Mutating a minibinder against an ArpU family transcriptional regulator

The target is an ArpU family transcriptional regulator from Bacillales.

Target sequence: MQDLLVNIDGKATQDAVEDTLRQYRTYMLTTHEEMMPSITAKYTLEMPNYSNIKQSSVENAAVKMADFKQEYLRFLKWFNRGFCKLSKIERQIIFMAYLEVEPMYNYEIYTEMRMSESKYYRIRRRALYKLAIGLGIEVYEHEGVKE

Starting binder: MSDEEVMAAILMVARLALEEGGPEAGREVYERLVAENGLSEEELEDVEFIFQFFLFFFSIRSSRRRRRRRRR

In silico complex, binder last:
């Protein structure tokens, strides 16, 4: 438990958590094909009729895939530990607002969840704040050097 | 394979099964792969935690836009 200090910069904190959500979305959406070359090989994929495929290109793809798997698991574990501190309804809102393949407009979300607009924005704002704190990415204000 | 590679492979394959065949197929594949690999309790908790999020996201997506790949 940390002793929280004076001022969290609300705008900068929201920007940080939205950037993190964008990165998470990228991991969740990237690469059915890029993540799955070994599964594709397991399912007996036929090679294209390209006689000039270079061996170094194949080795580079394999190396990138190994690095991606390690970053993938590490990022997902870290993000999900923070995300699980949200309530179920908070997680639903964050998913619909930030993590969908096609972003939903806010009115579509609160209409689908059958909640008032004011309740929706209150919960969403709280969810973003809780997520930022849970991930440890909140941004603090710098005071008093300049205006 | 390292323990992290096993965990990632379980999750990637189970996610594919979930996306292709729905939650019953995904859970069946997930449970089989977990049983076939000797994960520690901590590792099992981690993969179960992540897999539950895959199920949660799938349920939200399917309730909005139902696209049958195969109706069983």
């Amino acid at each position: 438990m940390q002793d929280l200090l004076v001022n969290i910069d609300g705008k900068a904190t929201q920007d940080a958590v939205e950037d993190t959500l964008r990165q998470y979305r990228t991991y969740m959406l990237t690469t059915h094909e890029e993540m799955m070359p070994s599964i594709t090989a397991k399912y007996t994929l036929e090679m294209p009729n390209y006689s000039n495929i270079k061996q170094s290109s194949v080795e580079n793809a394999a190396v990138k895939m190994a690095d991606f798997k390690q970053e993938y698991l590490r990022f997902l574990k870290w993000f999900n530990r923070g995300f699980c501190k949200l309530s179920k309804i908070e997680r639903q809102i964050i998913f619909m607002a930030y993590l969908e393949v096609e972003p939903m407009y806010n009115y579509e979300i609160y209409t689908e969840m059958r909640m008032s607009e004011s309740k929706y924005y209150r919960i969403r704002r709280r969810a973003l704040y809780k997520l930022a704190i849970g991930l440890g990415i909140e941004v603090y204000e710098h005071e008093g050097v300049k205006e | 394979m390292s323990d992290e590679e096993v965990m990632a492979a379980i999750l990637m394959v189970a996610r594919l099964a979930l996306e292709e065949g729905g939650p019953e197929a995904g859970r069946e594949v997930y449970e089989r792969l977990v049983a076939e690999n000797g994960l520690s309790e901590e590792e099992l908790e981690d993969v179960e935690f992540i897999f539950q999020f895959f199920l949660f996201f799938f349920s939200i997506r399917s309730s909005r836009r139902r696209r049958r790949r195969r109706r069983r």

All structures and outcomes here are computed rather than measured, so real binding may differ.

Q: Should F57Y/R64E go into the next design?

A: No; it is predicted to undermine binding, so the starting binder remains the baseline. Its Phe57, on helix 3, sits against target Tyr24, Phe83, Phe95 and Leu99, and its Arg64 forms salt bridges with target Glu100 and Glu112. The mutant cannot be placed reliably. A hydroxyl in that greasy patch, or an acid facing acids, could be responsible.

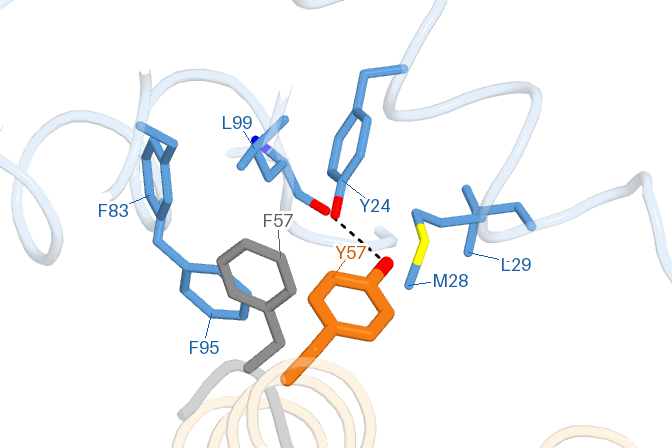
F57Y near target Tyr24, Phe83, Phe95 and Leu99, with the old side chain gray, the new one orange and target residues blue. These views use one predicted model apiece and draw its polar contacts as dashes; only those that persist from model to model count as bonds in the text.

Q: Is F49M/F53N/F57Q likely to hurt the interaction?

A: No, it is expected to help greatly, and becomes the baseline. Binder Met49 keeps the old ring's contacts with target Asn80, Arg81 and Cys84. Binder Asn53 stays against target Asn80 and Phe83, adding a hydrogen bond to Asn80, while binder Gln57 retains only target Phe95. This partly polar surface may prefer slimmer side chains to a row of rings, though no single mutation can take the credit.

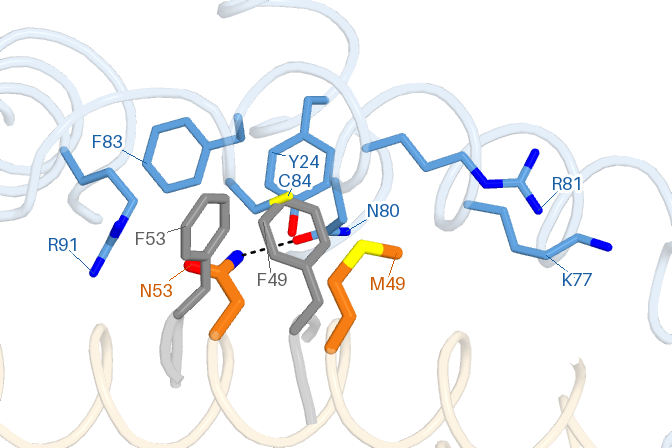
F49M and F53N near target Asn80, Arg81, Phe83 and Cys84.

Q: Does A8F/E19L/R32F improve affinity?

A: No, predicted affinity is steady, and the baseline stays. On helix 1, Phe8 reaches target Met65, Lys69, Tyr72 and Leu73, where alanine only grazes Leu73. On helix 2, Phe32 meets target Ser51 and Lys54. Binder positions 15 and 19 lose target His32, however, so gains and losses may cancel.

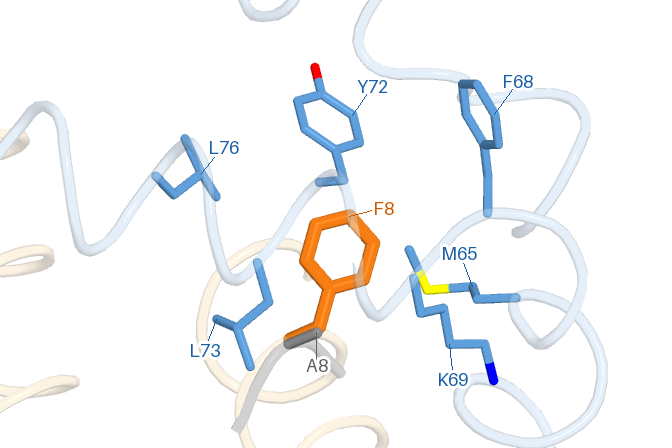
A8F near target Met65, Lys69, Tyr72 and Leu73.

Q: Would R15Y/E19M outcompete the baseline?

A: Yes, it is predicted to, and both mutations carry forward. Binder Tyr15 keeps target His32 but gives up arginine's packing and backbone hydrogen bond with target Met28. Binder Met19 loses glutamate's contact with His32, while binder Phe54 picks up target Leu76. These contacts do not readily explain the gain.

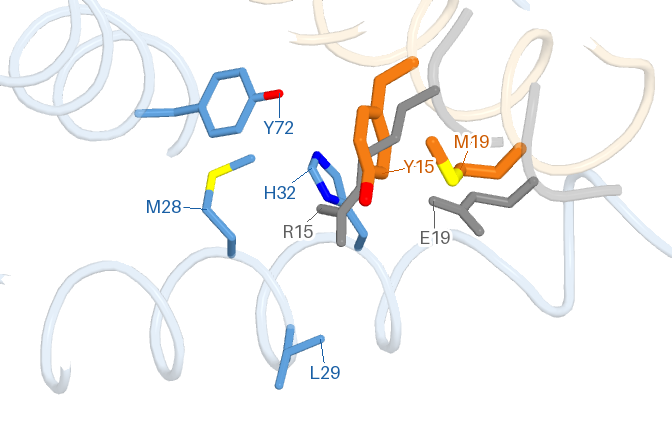
R15Y and E19M near target Met28 and His32.

Q: If we introduce Q57K/R67K, should we expect improvement?

A: No, expect a steep decline; the baseline stands. There, binder Gln57 rests on target Phe95 and binder Arg67 on target Glu112, whereas the mutant has no dependable placement. A charge at 57 beside hydrophobic target residues is a plausible cause, although R67K may contribute.

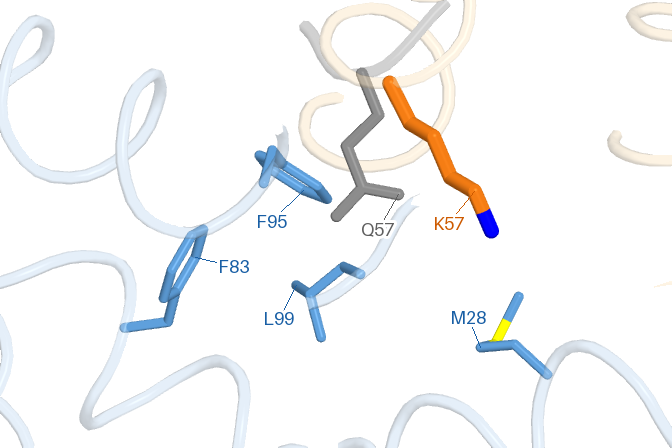
Q57K near target Met28, Phe83, Phe95 and Leu99.

Q: Should P23A/Q52D go into the next design?

A: Yes; it boosts predicted binding and joins the baseline. Neither binder position, on helices 2 and 3 respectively, touches the target consistently before or after. Binder Met12 gains target Lys69, and binder Phe54 loses target Leu76. The benefit may be indirect, perhaps because alanine suits a helix, but the contacts leave it unexplained.

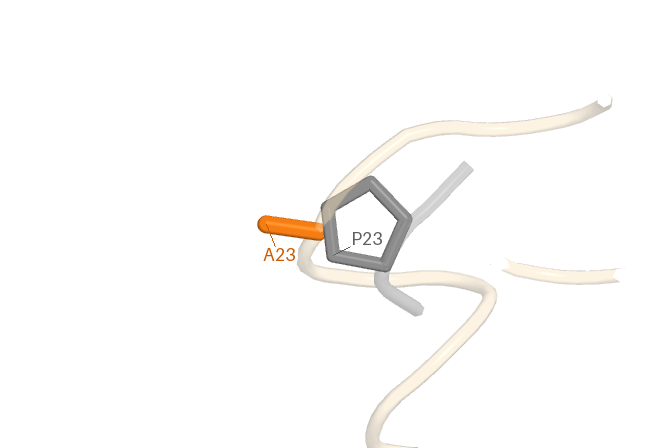
P23A, with no target residue close enough to draw.

Q: Is A8F/E20F/I50Q likely to hurt the interaction?

A: Yes, the predicted damage is large, and the mutations are dropped. Binder Gln50 keeps target Lys77 and Asn80 but loses isoleucine's contact with Leu76. The binder shifts, its Phe8 meeting target Leu73 and Lys77 instead of Lys69, and its Phe20 reaching target Met36 and Thr40. Since A8F appears in an earlier neutral trial, lost hydrophobic packing at 50 is a reasonable suspect, though unproven.

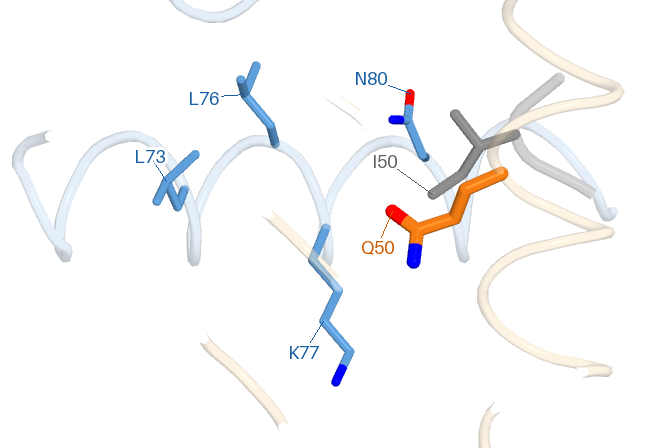
I50Q near target Leu76, Lys77 and Asn80.

Q: Does N37L/I60T improve affinity?

A: No, predicted affinity drops sharply, so the baseline holds. Binder Ile60 lies across target Gln92, Phe95 and Met96; threonine loses Gln92, and the binder moves. Binder position 37 makes no lasting target contact either way, which suggests that the smaller, more polar residue at 60 is the problem.

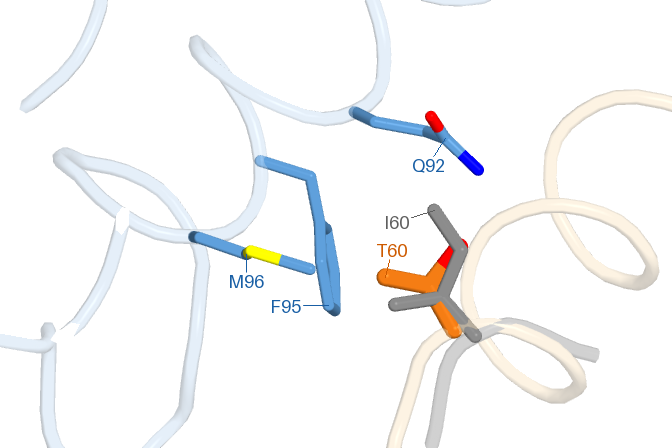
I60T near target Gln92, Phe95 and Met96.

Q: Would F54L/F56W outcompete the baseline?

A: No, it is predicted to lose heavily and is set aside. Binder Trp56 keeps target Arg91 and Gln92 but trades Lys88 for Phe83 and Phe95. Binder position 54 only skims the target with either residue. The larger ring may fit awkwardly, or Phe54 may support the binder's fold; the contacts alone do not account for the loss.

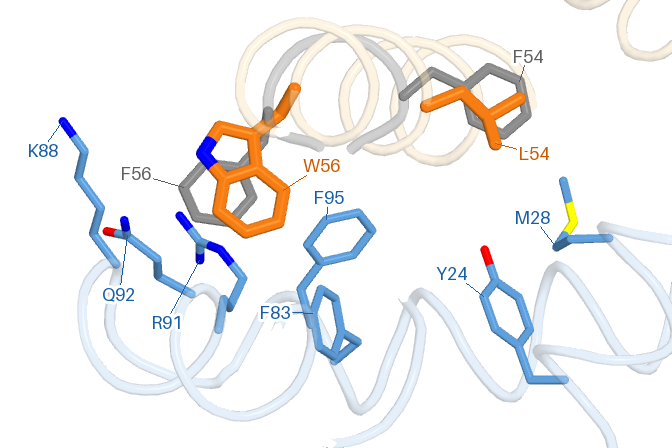
F56W and F54L near target Tyr24, Met28, Lys88, Arg91 and Gln92.

Q: If we introduce V29A/R61Q, should we expect improvement?

A: No, expect no meaningful change; the baseline stays. Binder Gln61 still leans on target Phe95 and replaces arginine's salt bridge to target Glu100 with a hydrogen bond, apparently an adequate substitute. Binder position 29 remains off the interface. Binder Glu4 also loses its salt bridges to target Arg74 and Lys77, without evident net cost.

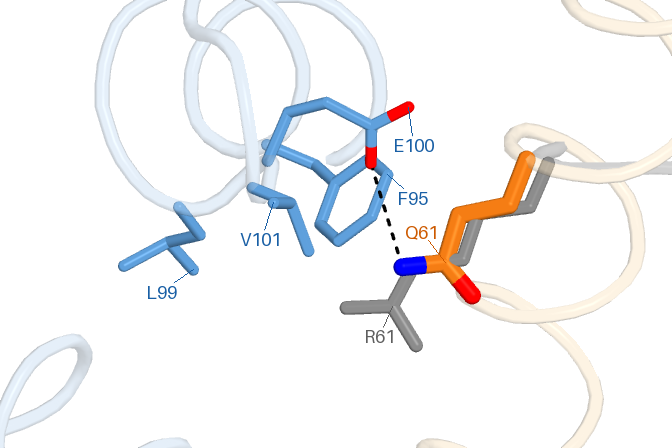
R61Q near target Phe95 and Glu100.

Q: Should E4L/L11Y go into the next design?

A: No; it badly undermines predicted binding. Binder Leu4 still touches target Leu73 but cannot form glutamate's salt bridges with Arg74 and Lys77. Binder Tyr11, like the leucine it replaces, hardly reaches the target, and the binder shifts. Those bridges seem dispensable in the previous trial, so added bulk at 11 may share the blame.

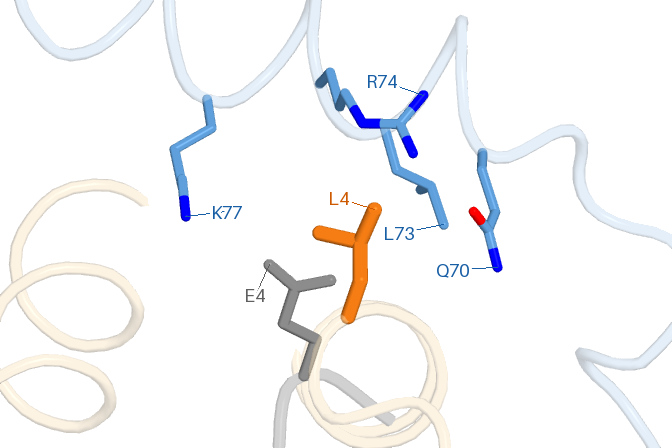
E4L near target Leu73, Arg74 and Lys77.

Q: Is L11F/M12A/Y15Q likely to hurt the interaction?

A: Yes, it is expected to hurt severely, and is not kept. Binder Met12 nestles against target Phe68, Lys69 and Tyr72; in the repositioned mutant, alanine touches target Met36 instead. Binder Phe11 gains target Leu73 and Leu76, and binder Gln15 retains target His32. Losing methionine's fit may unseat helix 1, though this trial cannot separate the mutations.

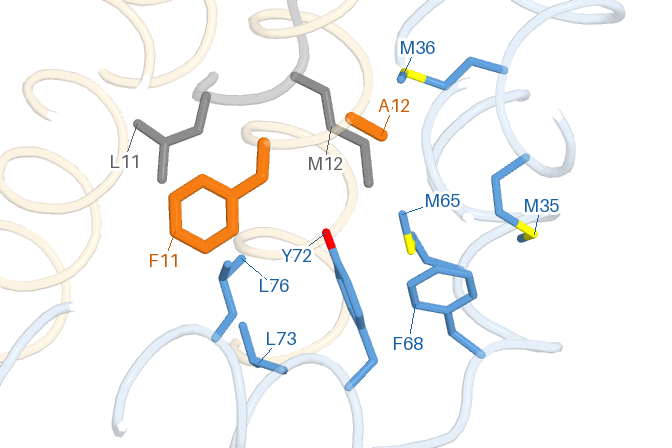
M12A and L11F near target Met36, Phe68, Tyr72 and Leu73.

Q: Does M1Y/M12Y/R61S improve affinity?

A: No, modelled affinity drops, leaving the baseline in place. The binder shifts, and its Tyr12 hydrogen-bonds to the backbone of target His32 and Glu33, keeping Tyr72 but leaving Phe68 and Lys69. Binder Ser61 hydrogen-bonds to target Glu100 but loses Phe95, while binder Tyr1 just brushes target Lys69. The new bonds apparently fail to repay the lost packing and salt bridges.

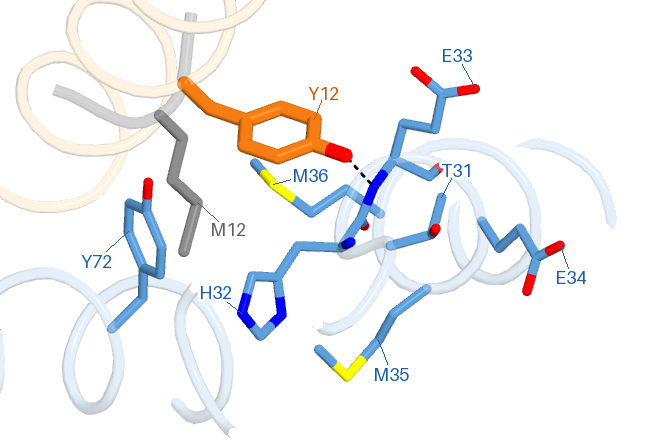
M12Y near target His32, Glu33, Met36 and Tyr72.

Q: Would A9D/R71P outcompete the baseline?

A: Yes, it is predicted to, and takes its place. Where binder Ala9 scarcely reaches target Lys69, aspartate forms salt bridges with target Lys42 and Lys69 and a hydrogen bond to Tyr43. Position 71, in the binder's tail, has no steady partner before or after, so charge pairing at 9 is the likelier explanation.

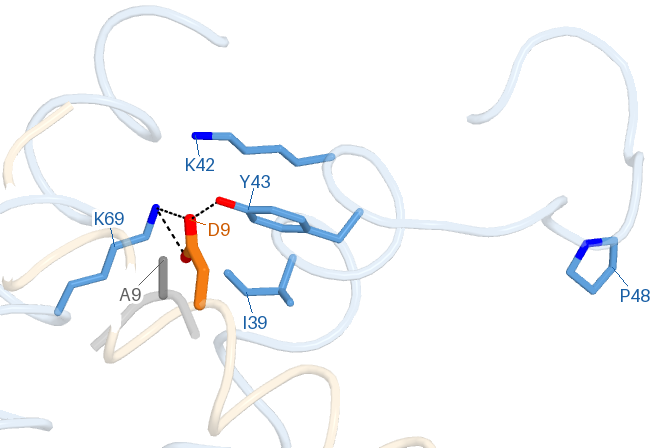
A9D near target Lys42, Tyr43 and Lys69.

Q: If we introduce M7Q/F58E, should we expect improvement?

A: Yes, improvement is expected, and both mutations are kept. Binder Gln7 preserves methionine's contact with target Leu73, and its amide adds a hydrogen bond to target Lys77. Binder position 58 stays off the interface, but neighboring Gln57 gains a hydrogen bond to target Tyr24. Either mutation could be helping.

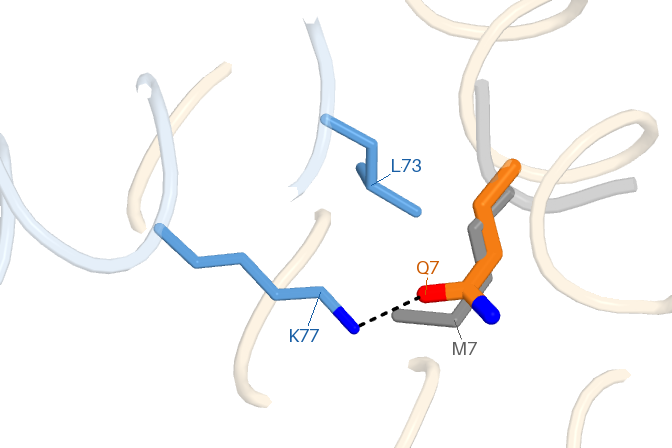
M7Q near target Leu73 and Lys77.

Q: Should R64F/R72E go into the next design?

A: It is optional; predicted binding is about the same, and the baseline is retained. Binder Phe64 trades arginine's salt bridges with target Glu100 and Glu112 for contact with target Met96, while binder position 72 stays unengaged. Those bridges look replaceable, so any harm from R64E earlier more plausibly comes from repulsion.

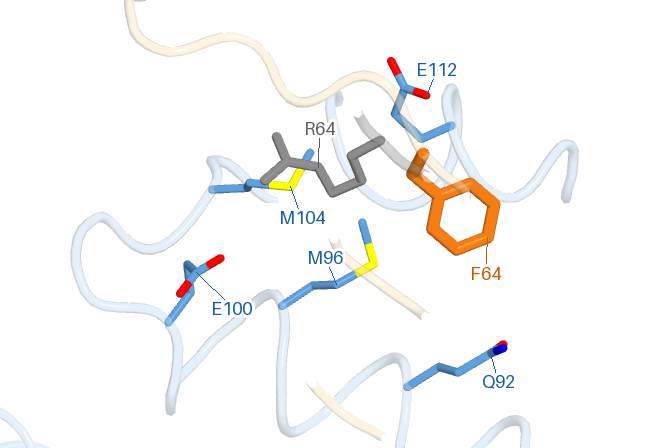
R64F near target Met96, Glu100 and Glu112.

The best design overall carries M7Q/A9D/R15Y/E19M/P23A/F49M/Q52D/F53N/F57Q/F58E/R71P. It is predicted to bind far better than the start, with a confidently modelled interface.

Final sequence: MSDEEVQADILMVAYLALMEGGAEAGREVYERLVAENGLSEEELEDVEMIFDNFLFQESIRSSRRRRRRRPR

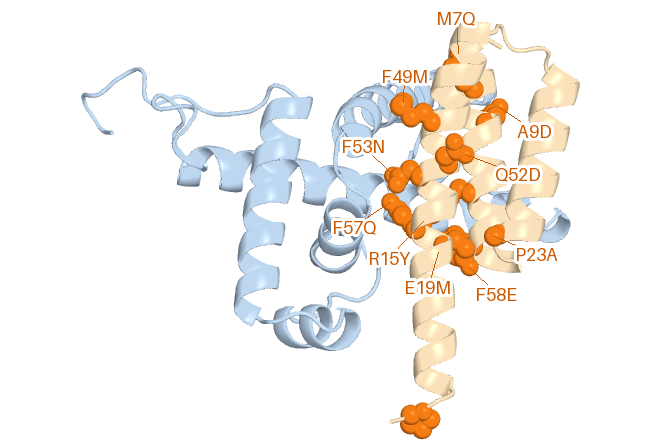
The final complex, with the target pale blue, the binder pale orange and the changed side chains as orange spheres.

Along binder helix 1, the predictions favor acidic or polar side chains facing the target's basic ones: Asp9 at target Lys69, Gln7 at target Lys77 and, less certainly, Glu4 at target Arg74. They also favor the binder's flexible, hydrophobic Met12 against target Phe68 and Tyr72, and its Tyr15 near target Met28.

On helix 3, they favor hydrophobic Met49, Ile50, Phe56 and Ile60 along the target stretch from Leu76 to Met96, interspersed with amides: binder Asn53 bonding to target Asn80, and binder Gln57 to target Tyr24. Binder position 61 seems to need a long polar side chain reaching target Phe95 and Glu100, while 64 accepts arginine or phenylalanine.

The predictions discourage polar replacements at binder positions 50 and 60, alanine or tyrosine at 12, aromatic rings at 11, tryptophan at 56, lysine or tyrosine at 57, and an acid at 64. Each warning comes from combined mutations, so it marks a suspect rather than a proven cause.